Antibody recognition of a bacterial SRPBCC family protein

The surface this antibody Fv covers on its target, a bacterial SRPBCC family protein, consists mostly of β-strands and their connecting loops, where charged side chains lie among leucines and aromatic rings.

Target sequence: MIQRLVTSQVVNKPLDVVWRFFATPKNLNRITPPRMGFNFVSGFDQEMKEGLLIEYKVQILPLITTSWLTEITYMTPLESFVDEQRIGPYRFWYHEHRFHSLGTQTLVSDTITYSLPFGIIGNSPIPSAFVRSQLQSIFSYRHEKVNAIFNDDN

Starting antibody: VH: EVQLVQSGAEVKKPGASVKVSCKASGYIFTYDPMHWVRQAPGQGLEWIGGIFPNSGLTKYRQKFQGRVTMTADTSTSTVYMELSSLRSEDTAVYYCARKGNPGRFSRDDERGFVWGQGTLVTVSS VL: DVQVTQSPSSLSASVGDRVTITCRSSQSLKLSSGINRLSWYLHKPGKAPQLLIYEASNRASGVPDRFSGSGSGTDFTLTISSLQPEDFATYYCMQDLVPPYTFGQGTKVEIK

In silico complex, binder last:
């Protein structure tokens, strides 16, 4: 069961500024909900590049923390990058980040293609709806924080 | 294979509106903006504007602002361009176009426009 | 707005001739990554434009190797090393660095 979540946001800064923010692995912590218990383990101090491995811990449910190993599998500077799960809670995870210049503004788009593990969780509409709701909540928080960083000040 | 298939030719009177469709296939419709370009007889190519299908965000060239409306239907992978208050100088072939993106789910890694077949719009009394 | 200007507006040539068309931009089309946001198209009446060159120098799939693109920043060149009968057409450069996207006025290549 392949599912897709698509979201976008206009950011009131030019492409170079917005790209550098999102292509800096450390900045992920600033836009991730605190309830995720997000902790970087390795790879976050490096410049983003194809083949970069970033490891972190996240709390996916109350009292349940999991390891997540992400690889940056594709990168076109100032246009897009892709992160894929190598180790983590999903059966499949493919997160494409796209950036489009609008002149003094930038359109930031996220397309997440994912599937849940086999079995009751992966084949049931109730767990799928719950996971989708959690992803939507994460991106709603991200939208709010990106607005606070870029759109409310200057 | 990326394909952009446009609606058929239209004949309109001055003051009317025209709505041209562009159905996309062969890629994930929401990944890339769709653009509209026209060529009037004896003239060069002119970019009209574009739409980002997932957000509905549009950008139009200034001269068309107020007369053009672009919309997208993600359920049918179709973009529409509506041009109102038509004049004889709006007689042109109208093209939809999109630029390839080399992401893993993209089947097109070339970063230039792939064009629809064009739609002739004739404005005459 | 970014303007792009082609030269010449038209030319007459024979089969086998080397043809050079230039495109000049009012501002640099080069991204900080080094990529130039300029493309070249071939256009014949009654047909859709055909992509020849993207990112200034990359030949599109299926385009014969007699077509080449060069240049960076503000000055770009399309070269046809040995003109063929099917190459008589109008050629356009286009910038897609920033909206509104703009085309050169076109270069019509006619048979001598």
């Amino acid at each position: 069961m392949i599912q897709r979540l698509v979201t976008s946001q206009v950011v009131n800064k030019p492409l170079d500024v917005v790209w550098r923010f999102f292509a800096t692995p450390k900045n992920l912590n600033r836009i991730t909900p605190p309830r995720m218990g997000f902790n970087f383990v390795s790879g976050f101090d490096q410049e983003m590049k194809e083949g970069l491995l970033i490891e972190y811990k996240v709390q996916i449910l109350p009292l349940i923390t999991t390891s997540w190993l992400t690889e940056i599998t594709y990168m076109t500077p100032l246009e897009s990058f892709v992160d894929e799960q190598r180790i983590g809670p999903y059966r499949f995870w493919y997160h494409e980040h796209r950036f489009h210049s609008l002149g003094t503004q930038t359109l930031v788009s996220d397309t997440i293609t994912y599937s849940l593990p086999f079995g009751i969780i992966g084949n049931s509409p109730i767990p799928s709806a719950f996971v989708r709701s959690q992803l939507q909540s994460i991106f709603s928080y991200r939208h709010e924080k990106v607005n606070a960083i870029f759109n409310d000040d200057n | 294979e990326v394909q952009l298939v446009q609606s058929g030719a239209e004949v309109k009177k001055p003051g009317a509106s025209v709505k041209v469709s562009c159905k996309a296939s062969g890629y994930i419709f929401t990944y890339d903006p769709m653009h509209w370009v026209r060529q009037a007889p004896g003239q060069g190519l002119e970019w009209i504007g574009g739409i980002f299908p997932n957000s509905g965000l549009t950008k139009y060239r200034q001269k068309f602002q107020g007369r053009v409306t672009m919309t997208a239907d993600t359920s049918t992978s179709t973009v529409y361009m509506e041009l109102s208050s038509l004049r004889s100088e709006d007689t042109a072939v109208y093209y939809c176009a999109r630029k390839g993106n080399p992401g893993r789910f993209s089947r097109d890694d070339e970063r230039g426009f792939v064009w629809g077949q064009g739609t002739l719009v004739t404005v005459s009394s | 707005d970014v303007q792009v200007t082609q030269s010449p507006s038209s030319l007459s040539a024979s089969v086998g001739d080397r043809v050079t068309i230039t495109c000049r931009s009012s501002q640099s089309l080069k991204l900080s990554s080094g990529i130039n946001r300029l493309s070249w198209y071939l256009h014949k009446p009654g047909k859709a434009p055909q992509l020849l060159i993207y990112e200034a120098s990359n030949r599109a799939s299926g385009v014969p190797d007699r077509f080449s693109g060069s240049g960076s920043g503000t000055d770009f060149t399309l070269t046809i090393s040995s003109l063929q009968p099917e190459d008589f057409a109008t050629y356009y450069c286009m910038q897609d660095l920033v909206p509104p996207y703009t085309f050169g006025q076109g270069t019509k290549v006619e048979i001598k």

Every structure and binding verdict here comes from computation, not measurement. Residues are numbered sequentially along each chain, rather than by an antibody convention.

1. The first swap, heavy-chain F52S, removes a CDR-H2 ring that rests against target H100, L102 and L107. Were the binder to take it on, the predicted result would be a large loss of binding relative to the starting design. The variant cannot be placed reliably on the target. Serine is probably too small and polar to cover this largely hydrophobic patch.

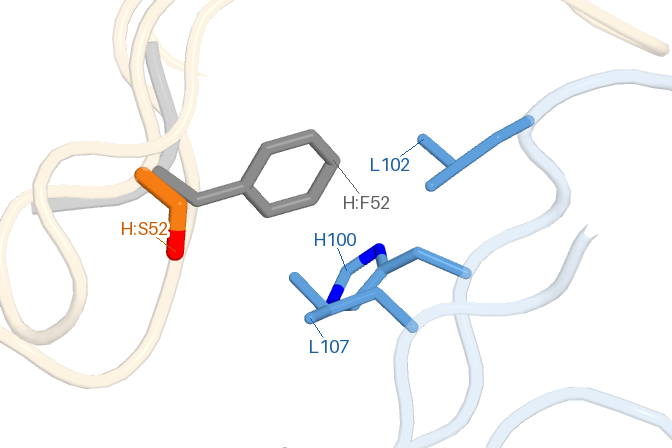
Heavy-chain F52S is laid onto the earlier pose beside target H100, L102 and L107, with the old side chain gray, the new one orange and target residues blue. The close-ups each come from a single predicted structure, whose polar contacts are dashed; the discussion ignores those that don't recur across predictions.

2. Heavy-chain S55R enlarges a CDR-H2 serine that only grazes target S8 and L107. This variant is predicted to be a far worse binder than the running best, still the starting design. No dependable model of the complex emerges, but arginine may be too bulky to fit so close to the strands.

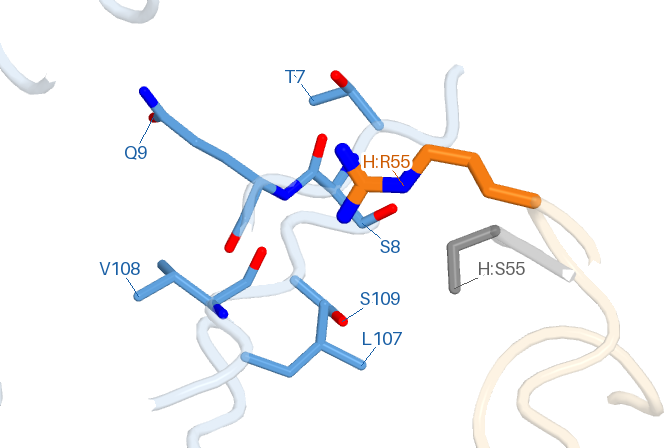
Heavy-chain S55R is overlaid on the earlier pose near target S8, L107 and S109.

3. Heavy-chain Y31R replaces a CDR-H1 tyrosine that hydrogen-bonds to target E96 and lies against E96, R98 and T111. The computed binding verdict is favorable, and the variant becomes the running best. Arginine forms a salt bridge with E96 and still touches R98, while heavy-chain R104 gains contact with target T73. Pairing with the glutamate apparently outweighs the repulsion from nearby R98.

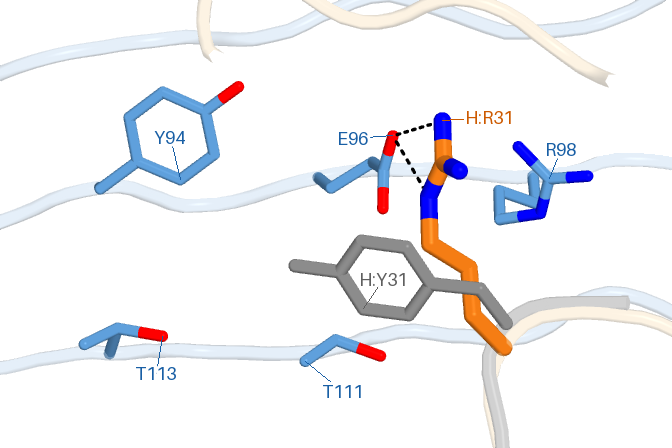
Heavy-chain Y31R is shown with target E96, R98 and T111.

4. In CDR-H3, heavy-chain N101T exchanges an asparagine that touches and hydrogen-bonds to target R98. The expected result is a large improvement in binding, and the swap is carried forward with Y31R. Threonine nestles against target R98 and H100 and hydrogen-bonds to the histidine. Next door, heavy-chain P102 gains contact with target T76 and E79, plus a backbone hydrogen bond to S80. The compact, branched side chain seems to seat the loop better, enough to offset losing a salt bridge from heavy-chain D32 to target R98 and a hydrogen bond from heavy-chain R111 to target T76.

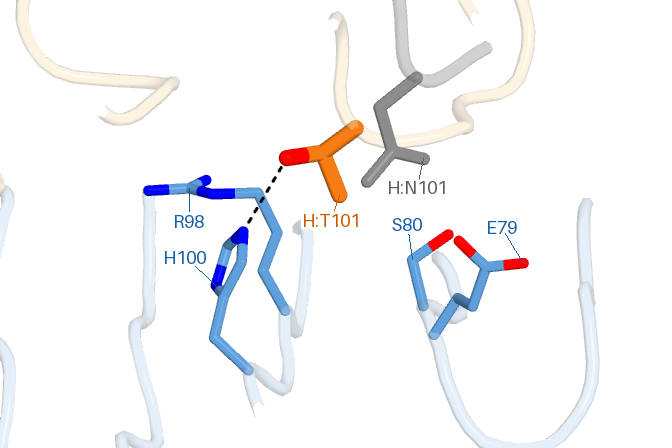
Heavy-chain N101T is shown with target E79, S80, R98 and H100.

5. Heavy-chain R104F replaces a CDR-H3 arginine that forms a salt bridge with target E84, hydrogen-bonds to the T73 backbone and lies along T73, Y74 and Y94. The variant is modelled as a much poorer binder than the running best. Phenylalanine keeps only the Y94 contact. Heavy-chain T101 and P102 also lose contacts, although heavy-chain D32 regains its salt bridge. The likely problem is that a ring supplies neither arginine's charge nor its hydrogen-bond donors.

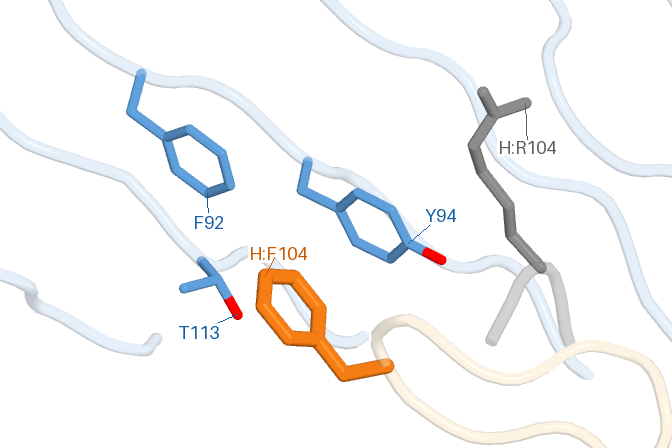
Heavy-chain R104F appears near target F92, Y94 and T113, with the old binder laid onto the new pose.

6. Light-chain R37K alters a CDR-L1 arginine that forms a salt bridge with target E79. Here the predicted verdict on binding is neutral, and the running best keeps arginine. Lysine makes the same bridge, suggesting that the positive charge matters more than the group carrying it.

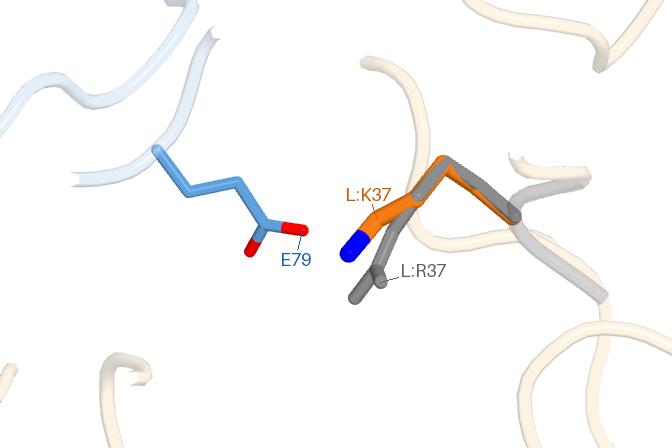
Light-chain R37K is shown with target E79.

7. Heavy-chain N54D puts an acid in place of a CDR-H2 asparagine that leans on target V6. Were the binder to adopt it, essentially no change in binding would be expected, and the swap is not kept. Aspartate still meets V6, and heavy-chain R111 picks up a hydrogen bond to target Y74. The similar shapes of the two side chains probably let either serve.

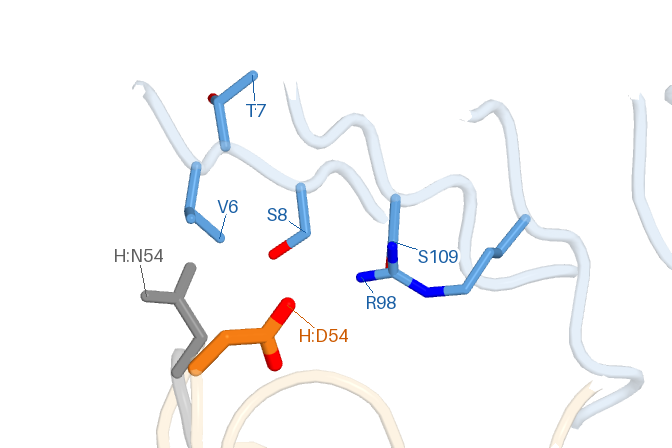
Heavy-chain N54D is shown with target V6, T7 and S8.

8. Heavy-chain R104D shortens the side chain that reaches target E84, T73, Y74 and Y94, and reverses its charge. The variant is predicted to bind far less well than the running best. Its position on the target is uncertain, so no new contacts can be described. Aspartate would presumably forfeit the salt bridge and backbone hydrogen bond while repelling E84.

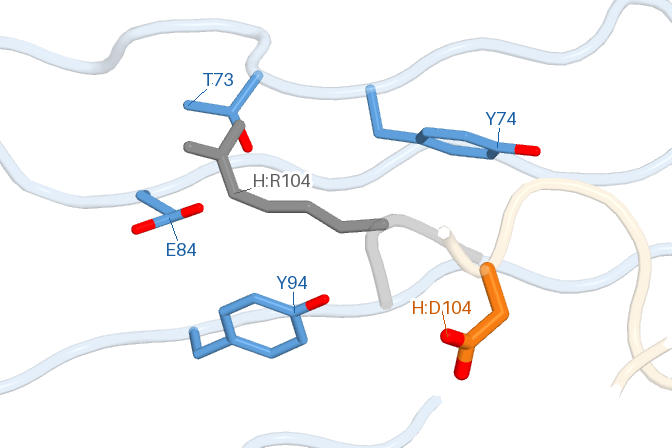
Heavy-chain R104D is overlaid on the earlier pose with target T73, Y74, E84 and Y94.

9. Heavy-chain P102Y changes the CDR-H3 proline that sits against target Y74, T76 and E79 and hydrogen-bonds through its backbone to S80. The computed binding verdict is strongly unfavorable. Despite its size, tyrosine merely brushes T76, E79 and S80, and heavy-chain T101 loses its contact with target R98 and its bond to H100. Proline's small, rigid ring likely holds the loop in a shape that fits this surface.

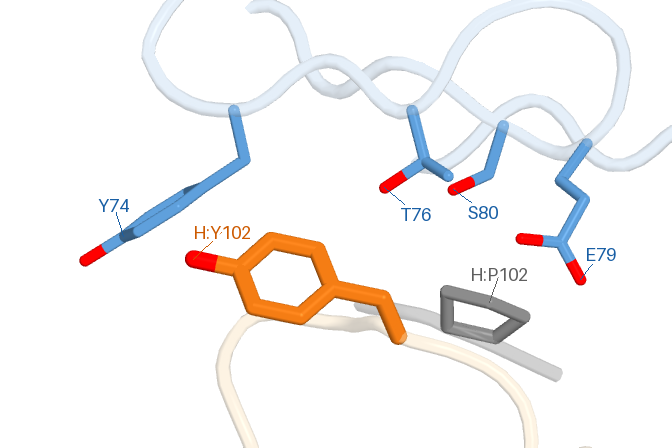
Heavy-chain P102Y is shown with target Y74, T76, E79 and S80.

10. Heavy-chain R31K replaces the arginine that pairs with target E96, touches R98 and makes a backbone hydrogen bond to it. Taking on this swap would bring a predicted loss of binding, so arginine stays. Lysine retains all the same interactions, and the contacts therefore do not explain the difference.

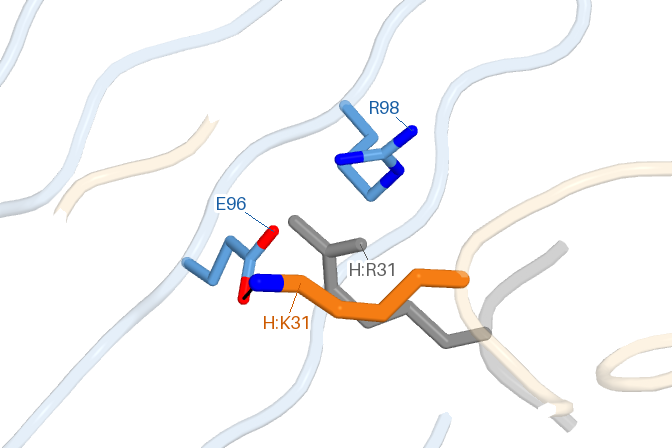
Heavy-chain R31K is shown with target E96 and R98.

11. Heavy-chain P33Q exchanges a CDR-H1 proline that rests on target H100. This variant is expected to be a worse binder than the running best. Glutamine hydrogen-bonds to H100, but heavy-chain T101 loses its own bond to that histidine. The swap appears to trade one hydrogen bond for another while giving up proline's close fit.

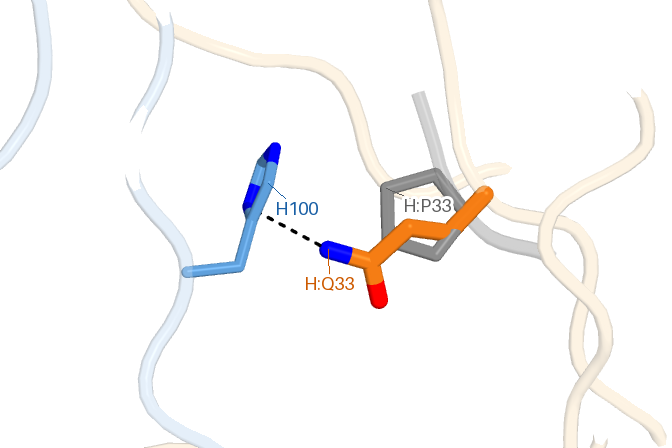
Heavy-chain P33Q is shown with target H100.

12. Heavy-chain T101Q lengthens the residue that touches target R98 and H100 and hydrogen-bonds to the latter. For this swap, the modelled binding verdict is unfavorable. Glutamine hydrogen-bonds to both, yet heavy-chain R31 loses its backbone bond to target R98, and heavy-chain P102 loses contact with target T76 and E79. As with asparagine, the amide finds partners but seems to leave the surrounding loop less well seated than threonine does.

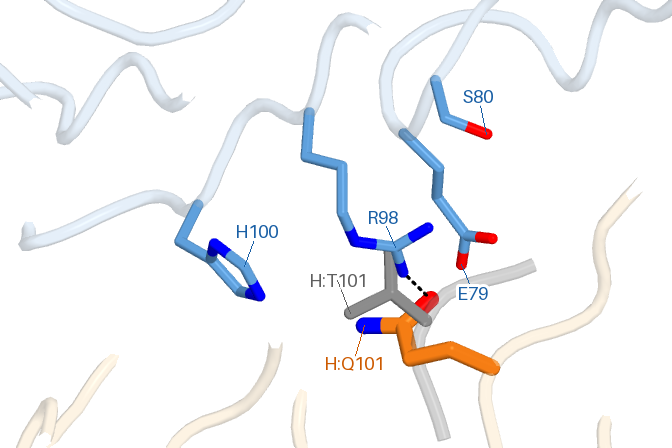
Heavy-chain T101Q is shown with target E79, S80, R98 and H100.

13. Light-chain P99S replaces a CDR-L3 proline lying against target L102. Were the binder to carry it, the predicted result would be a steep loss of binding. Serine gives up L102 and makes only glancing contact with target S101. Lost nonpolar packing, perhaps with a more flexible loop, is the probable cause.

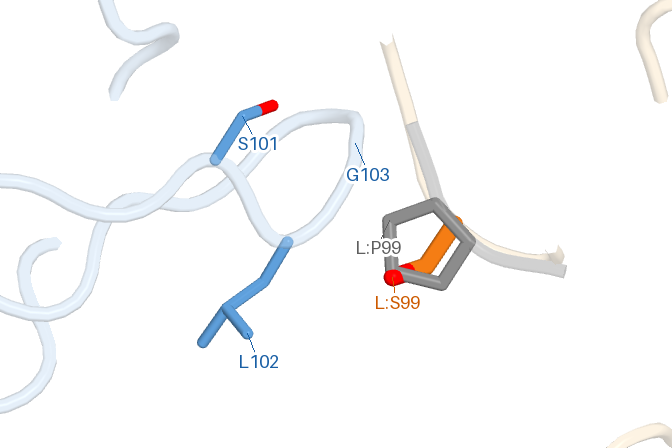
Light-chain P99S is shown with target S101, L102 and G103.

14. Heavy-chain R104E puts a longer acid than aspartate in place of the arginine that engages target E84, T73, Y74 and Y94. The variant is computed to be a far weaker binder than the running best, and it has no trustworthy bound structure. Together with phenylalanine and aspartate, this suggests that the site depends on positive charge and hydrogen-bond donation, which neither bulk nor length replaces.

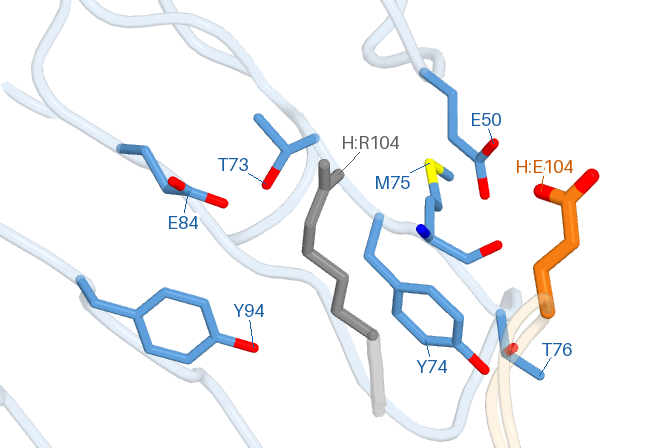
Heavy-chain R104E is overlaid on the earlier pose near target T73, Y74, E84 and Y94.

The best design overall carries heavy-chain Y31R and N101T and is predicted to bind far better than the start.

Its sequence: VH: EVQLVQSGAEVKKPGASVKVSCKASGYIFTRDPMHWVRQAPGQGLEWIGGIFPNSGLTKYRQKFQGRVTMTADTSTSTVYMELSSLRSEDTAVYYCARKGTPGRFSRDDERGFVWGQGTLVTVSS VL: DVQVTQSPSSLSASVGDRVTITCRSSQSLKLSSGINRLSWYLHKPGKAPQLLIYEASNRASGVPDRFSGSGSGTDFTLTISSLQPEDFATYYCMQDLVPPYTFGQGTKVEIK

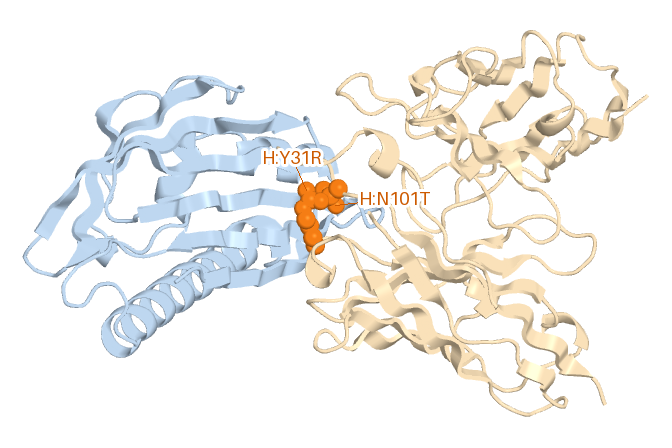
The final complex is shown with the target pale blue, the binder pale orange and the side chains that differ from the start as orange spheres.

Against this target, the predictions favor positive side chains opposite its glutamates: arginine at heavy-chain 104 for E84, arginine rather than lysine or tyrosine at heavy-chain 31 for E96, and either arginine or lysine at light-chain 37 for E79. They favor nonpolar rings over target H100, L102 and L107, supplied by heavy-chain P33 and F52 and light-chain P99. In CDR-H3 they favor the compact pair of heavy-chain T101 and P102, with threonine bonded to target H100 and proline settled against target Y74, T76 and E79. Heavy-chain 54 accepts asparagine or aspartate.

The predictions argue against an acid or phenylalanine at heavy-chain 104, bulky replacements at heavy-chain 55 and 102, and polar substitutes for the nonpolar rings. They also caution against adding a hydrogen bond at the expense of neighboring contacts, as glutamine does at heavy-chain 33 and 101.